How does an antibody grip a patch where greasy helical side chains lie beside exposed backbone and loops carrying both kinds of charge? Covering the nonpolar surface is favorable, but every polar group pulled out of water needs a new partner. That is the problem posed by this site on a peptidoglycan binding-like domain-containing protein.

Target sequence: MLSLGDSGPEVSELQSRLLRIPDVYAGGSVNGQYDQSLASAVARFQLWYGIRGDEDGVYGDDTRRDLESRTRDLESGT

Starting antibody Fv: VH: QVQLVQSGAEVKKPGASVKVSCKAFGYISRESLMHWVRQAPGQGLEWVGWIRQDDGGTRYAQKFQGRVTMTRDTSISTAYMELSRLRSDDTAVYYCARSLSGKSLYLDSWGQGTMVTVSS VL: DIQMTQSPSSVSASVGDRVTIACQASQYISSYLNWYQQRPGKAPQLLIYAASNLQSGVPSRFSGSGSGTDFTLTINSLQPEDFATYYCQQTFSRPLTFGGGTKLEIK

Here is the predicted structure of the unmutated complex.
Amino acid sequence: MLSLGDSGPEVSELQSRLLRIPDVYAGGSVNGQYDQSLASAVARFQLWYGIRGDEDGVYGDDTRRDLESRTRDLESGT
Amino acid sequence: QVQLVQSGAEVKKPGASVKVSCKAFGYISRESLMHWVRQAPGQGLEWVGWIRQDDGGTRYAQKFQGRVTMTRDTSISTAYMELSRLRSDDTAVYYCARSLSGKSLYLDSWGQGTMVTVSS
Amino acid sequence: DIQMTQSPSSVSASVGDRVTIACQASQYISSYLNWYQQRPGKAPQLLIYAASNLQSGVPSRFSGSGSGTDFTLTINSLQPEDFATYYCQQTFSRPLTFGGGTKLEIK
């Protein structure tokens, strides 16, 4: 689970994946910082794609599962 | 084409609960979201939230958190909205409306509306 | 919450007129704005999605434009059936929010 205030390579992966989803994180950075801009982008992804379970703006298991499913090409050695 | 048919008008006292149903006729895709939108008499539209039809996931407007519960029964293609601890300012027409998931969330099919009147 | 401000709140017009309705978001919403028509006593109906895309079955006299925070709905050559209330709706952030409505009346 990743949320506001977290940092590191897992946050960078989240940011990279969200940039592949149209318009949820437009103009966003891959800087490894879970700031308010990233939290808002996660919340937008959850709103638009019908994500169950996770709190608004929190990157939990349900959000991760759906996002990874939509961005599988990053897993194959981008 | 999807047609949405809602349950009939309700009259409730303050403190009670109401449960409105919305039955879909026609194809509902797995990625459909059923939204609930209300309109107080003579006023504009207010979004309550949505429920995803395939897994029952929900997102609510924060002002309704703790008072609203959305459910669905996929076997009869019916979505429900239950609003508890009713107040007089909950008096409104409640609409169900369908969107697909995705970036536009446009409401392309609407039920006929259900009038909920809350009075002592 | 993103507040949506519509103007004017009402407008009187004649059949054949061109009418423009404005909608302003309190924050950036890209192009994620929809327009609905509500005739008296009826449910709303979708006119335009994502700022400028005309819904199937909607007459071509309706058009939408804008992005960012400022949007317009235009009705060219107003017809008798167009007398209704019009609502904009943003879908960029939760909660989804509607403008206050613009009532279009026959002069």

All structures here are predictions, and each effect on binding is estimated from them rather than measured. Numbering runs sequentially along each chain, not by an antibody scheme. Binder residues carry HC (heavy chain) or LC (light chain); all others belong to the target.

## Candidate 1: leucine in CDR-L3

What does LC R94L do? It is predicted to destabilize the complex greatly. The arginine lies against L47 and forms a salt bridge with D56, which leucine cannot do. That loss is a plausible cause, though the model finds no reliable pose to inspect.

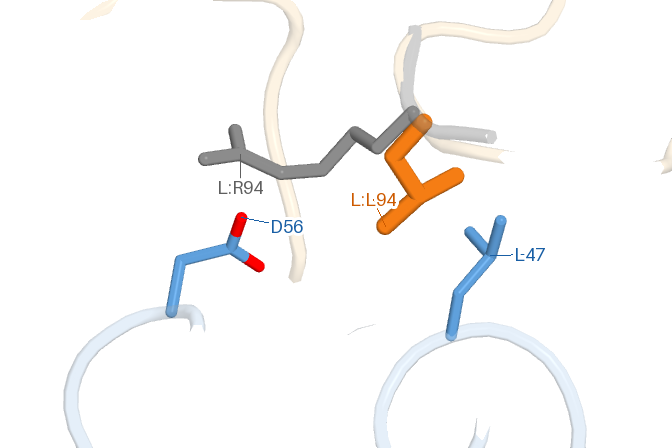
LC R94L overlaid on the earlier pose near L47 and D56, with the old side chain gray, the new one orange and target residues blue. Each close-up shows one of several predicted models, with close polar atoms joined by dashes; the description keeps to bonds found in a majority of the models.

## Candidate 2: charge in CDR-H1

How does HC L33D fare? Predicted binding is sharply reduced. The leucine only grazes L47, W48 and G50, whereas aspartate pairs with target R52. However, hydrogen bonds to the L47 and Y49 backbone disappear, as does HC S101's contact with Y49, suggesting that the new charge disturbs its neighbors.

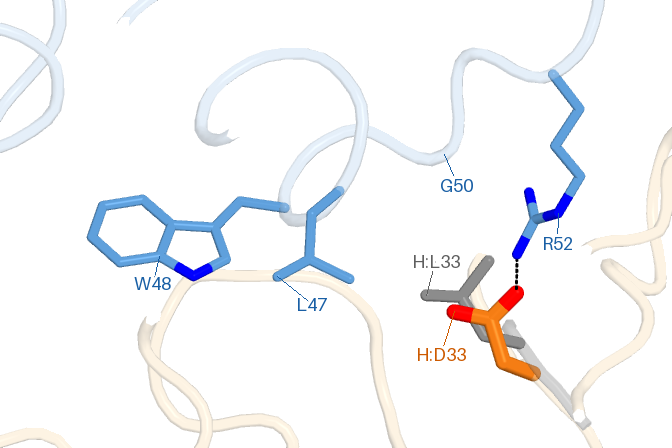
HC L33D with target L47, W48, G50 and R52.

## Candidate 3: proline in CDR-H3

What follows from HC K103P? It is predicted to boost binding and becomes the current lead. Lysine's salt bridge to D23 goes, but proline still rests against W48 and adds a hydrogen bond to it through its backbone. The rigid ring may hold the loop in a suitable shape.

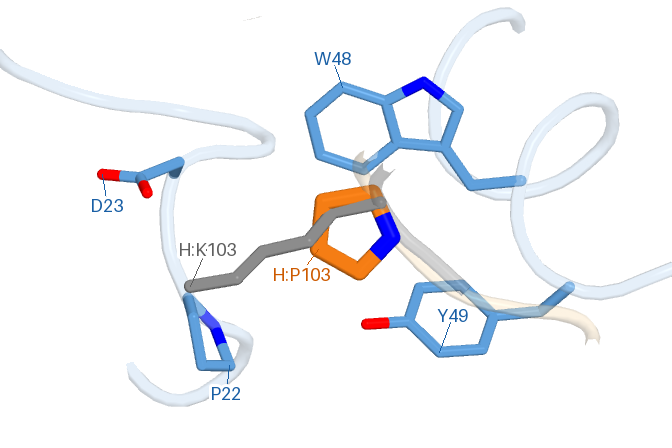
HC K103P beside P22, D23, W48 and Y49.

## Candidate 4: both CDR3 loops

What about HC S101T + HC P103R + LC R94L? This candidate is far less likely to bind, by the model. Threonine still meets Y49, and the new arginine pairs with D23, but leucine gives up the D56 bridge and HC W50 loses hold of L47. New ion pairs, including HC E31 with R70, apparently cannot compensate.

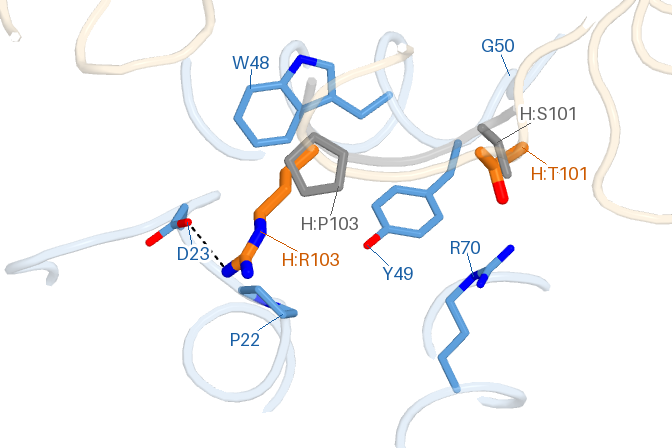
HC S101T + HC P103R near D23, W48, Y49 and R70.

## Candidate 5: larger side chains

How does the site take HC G57D + LC S93L + LC L96W? Predicted binding is reduced. Aspartate finds no lasting partner, leucine merely brushes S40 and R44, and tryptophan keeps the L47 contact. The pose shifts, breaking hydrogen bonds to the L47 and G50 backbone and bringing HC R52 near the like-charged target R52. These costs may outweigh a new bridge from HC D54 to target R52.

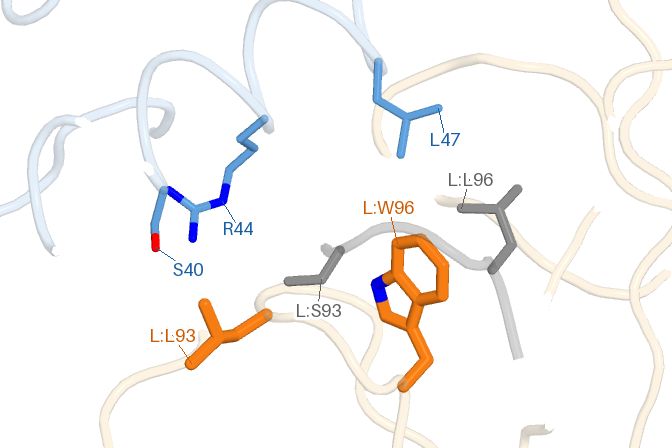
LC S93L + LC L96W with S40, R44 and L47.

## Candidate 6: tyrosines and glycine

What comes of HC D55G + HC R59Y + HC G102Y? The trio is predicted to diminish binding severely. HC D55's bridge to target R52 vanishes, along with HC R59's network to Q46, D56 and the backbone of I51 and D54. HC Y102 touches W48 and Y49 but lacks glycine's backbone hydrogen bond to W48. With so much lost together, no single swap can be blamed.

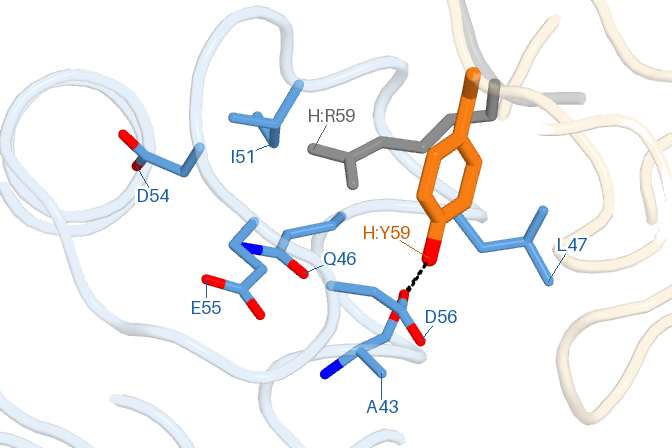
HC R59Y near Q46, I51, D54 and D56.

## Candidate 7: leucine in CDR-H2

Where does HC R52L take the design? Predicted binding is improved, and the swap joins HC K103P in the current lead. Leucine stays against G50 but gives up hydrogen bonds to the Y49 and G50 backbone. The contacts alone do not explain the gain; perhaps arginine is costly to strip of water here.

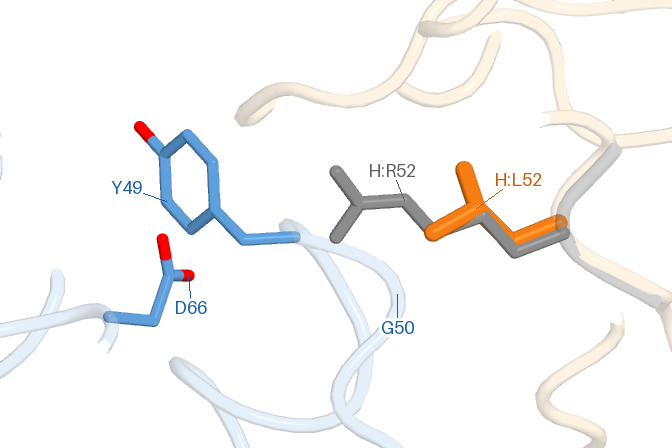
HC R52L with Y49, G50 and D66.

## Candidate 8: shifting the charge

What is the effect of HC L100E + LC F92Y + LC R94A? Together they are predicted to destabilize the complex. Glutamate, like the leucine it replaces, has no consistent partner, and tyrosine retains R44 while losing W48. Alanine cannot bridge to D56, and HC R59 lets go of Q46, I51 and D54, hinting that the two arginines support each other.

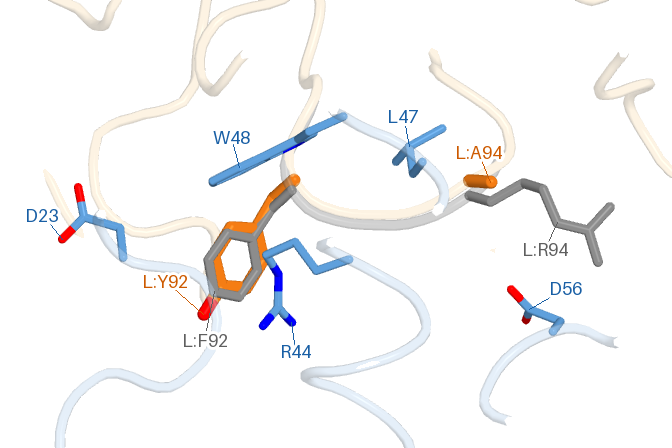
LC F92Y + LC R94A among R44, L47, W48 and D56.

## Candidate 9: glycine in CDR-H3

How does HC S104G compare? Predicted binding is essentially unchanged, so the current lead stands. Serine makes no persistent contact, and glycine only skims W48. HC P103 loses its hydrogen bond to W48 at little apparent cost.

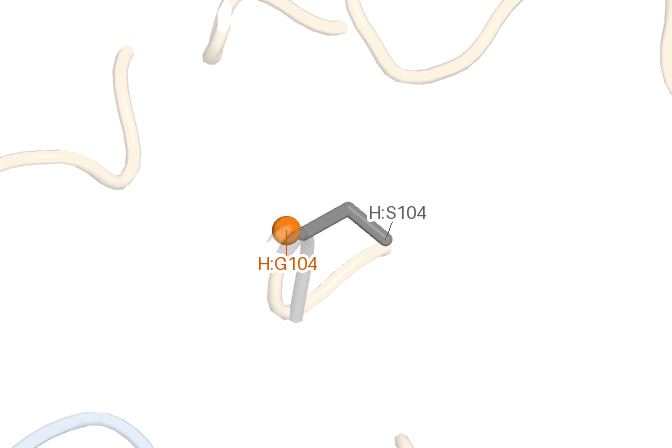
HC S104G, with no target residue close enough to draw.

## Candidate 10: lysine and aromatics

What happens with HC P103K + LC Y32F + LC R94W? By the model, binding becomes much less likely. No dependable pose emerges, so only chemistry can suggest why: the proline is gone, phenylalanine lacks the hydroxyl for hydrogen bonding to D23, and tryptophan has no charge to offer D56.

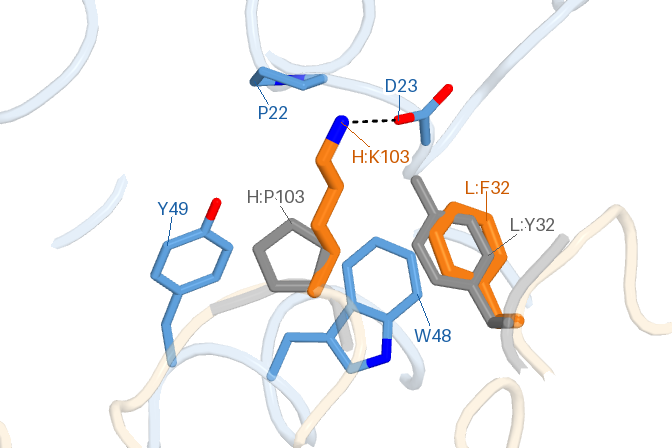
HC P103K + LC Y32F near P22, D23, W48 and Y49.

## Candidate 11: a smaller ring

What does HC W50H change? Predicted binding stays about level, and the swap is not kept. Histidine preserves both the contact with L47 and the hydrogen bond to its backbone. It misses G50, but HC W47 now touches L47, possibly making up the difference.

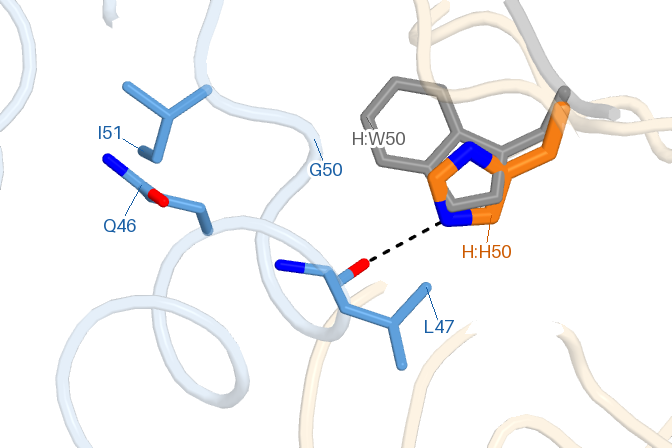
HC W50H beside Q46, L47, G50 and I51.

## Candidate 12: an amide in CDR-H2

How does HC D55Q perform? It is predicted to diminish binding. Glutamine keeps the hydrogen bond from its backbone to target R52 but no longer nestles against that residue. A short, negative side chain probably suits the arginine better.

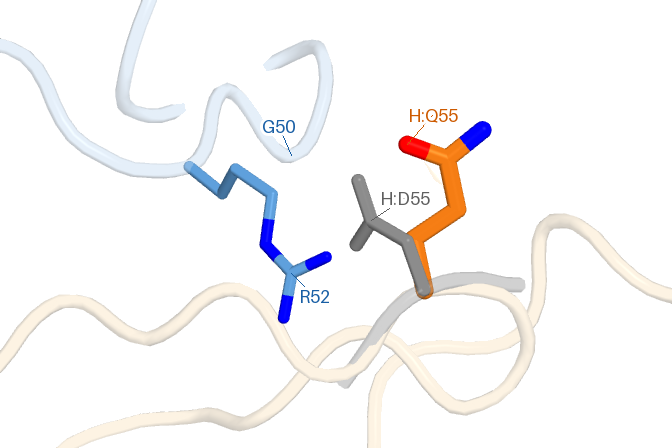
HC D55Q with target G50 and R52.

## Candidate 13: a ring in CDR-H2

And HC D55Y? Predicted binding is reduced here too. Tyrosine lies against target R52 but loses the backbone hydrogen bond. Both replacements remove a negative charge, supporting a preference for aspartate.

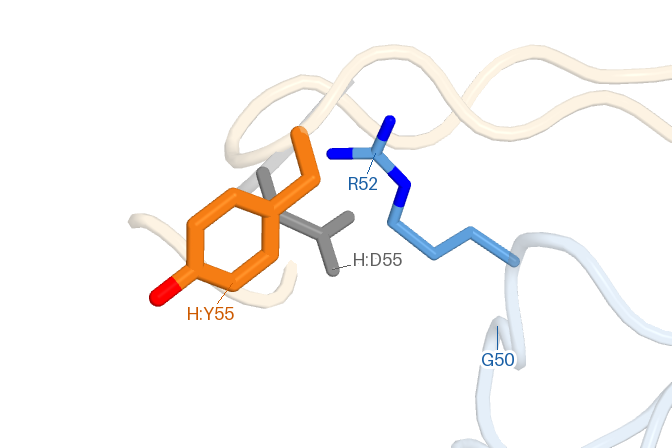
HC D55Y with target G50 and R52.

## Candidate 14: reshaping the CDR3 loops

What results from HC S101I + HC S104G + LC F92Y? The set is predicted to stabilize the complex, and all three enter the current lead. Isoleucine offers Y49 a greasier surface than serine, glycine grazes W48, and tyrosine holds R44 while releasing W48. HC D55 gains a bridge to target R52, and HC P103 trades its W48 hydrogen bond for contact with P22. Since HC S104G alone is neutral, the gain presumably needs at least one of the other swaps.

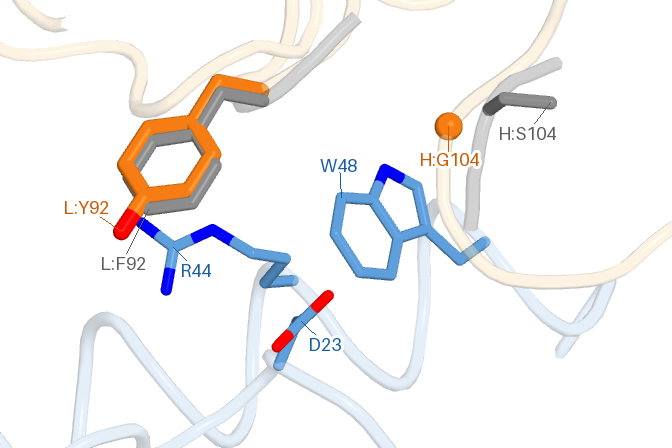
HC S104G + LC F92Y near D23, R44 and W48.

## Candidate 15: nonpolar replacements

How does HC G104P + LC Y32I + LC R94A turn out? Predicted binding is greatly reduced. Proline makes no regular contact, isoleucine keeps W48 but loses D23, and alanine drops the D56 bridge. HC R59 again releases Q46 and I51, so a thinner polar network is the likely cause.

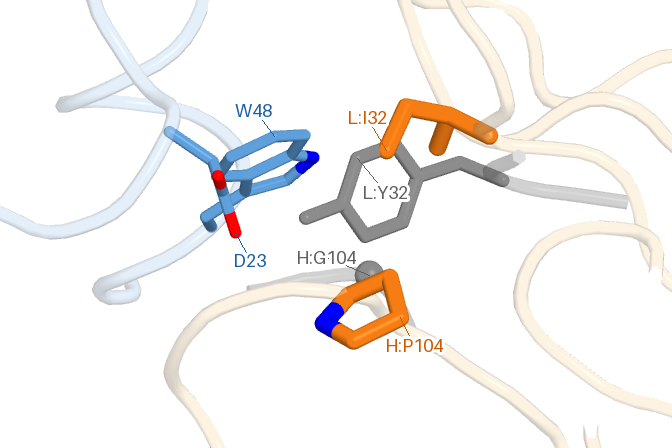
HC G104P + LC Y32I beside D23 and W48.

## What the predictions favor

Candidate 14 is the best design overall, carrying HC R52L + HC S101I + HC K103P + HC S104G + LC F92Y. Its complex is modelled with confidence, and predicted binding is greatly improved over the start.

Final sequence: VH: QVQLVQSGAEVKKPGASVKVSCKAFGYISRESLMHWVRQAPGQGLEWVGWILQDDGGTRYAQKFQGRVTMTRDTSISTAYMELSRLRSDDTAVYYCARSLIGPGLYLDSWGQGTMVTVSS VL: DIQMTQSPSSVSASVGDRVTIACQASQYISSYLNWYQQRPGKAPQLLIYAASNLQSGVPSRFSGSGSGTDFTLTINSLQPEDFATYYCQQTYSRPLTFGGGTKLEIK

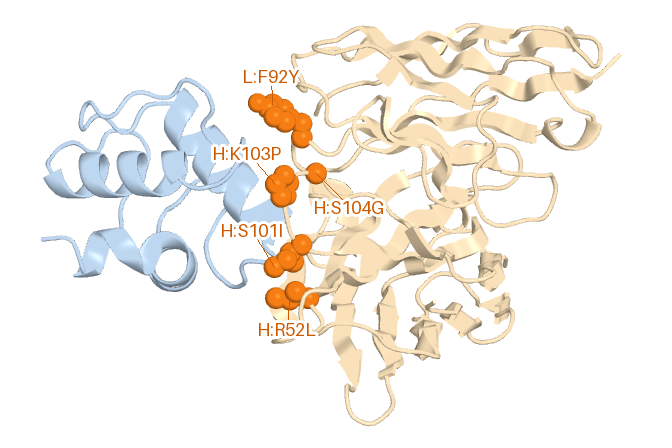
The final complex, with the target pale blue, the binder pale orange and side chains that differ from the start as orange spheres.

At the center, the predictions favor nonpolar cover for L47, W48, Y49 and G50, supplied by HC W50, HC L52, HC I101, HC P103, HC L105 and LC L96. Leucine at HC 52 and proline at HC 103 have the clearest support, each outperforming a positive residue in a single swap. Hydrogen bonds accompany this cover: HC W50 (or histidine) reaches the L47 backbone, the backbones of HC G102 and LC T91 engage W48, and that of LC Y92 engages R44.

Around the rim, the model prefers matched polar partners: arginines at HC 59 and LC 94 for D56, aspartate at HC 55 for target R52, and tyrosine at LC 32 for D23. The evidence for HC 59 and LC 32 comes only from combined swaps. Every candidate lacking LC R94 has poorer predicted binding. The predictions also argue against neutralizing HC D55, placing aspartate at HC 33, and counting on a new salt bridge to repay the disruption of existing contacts.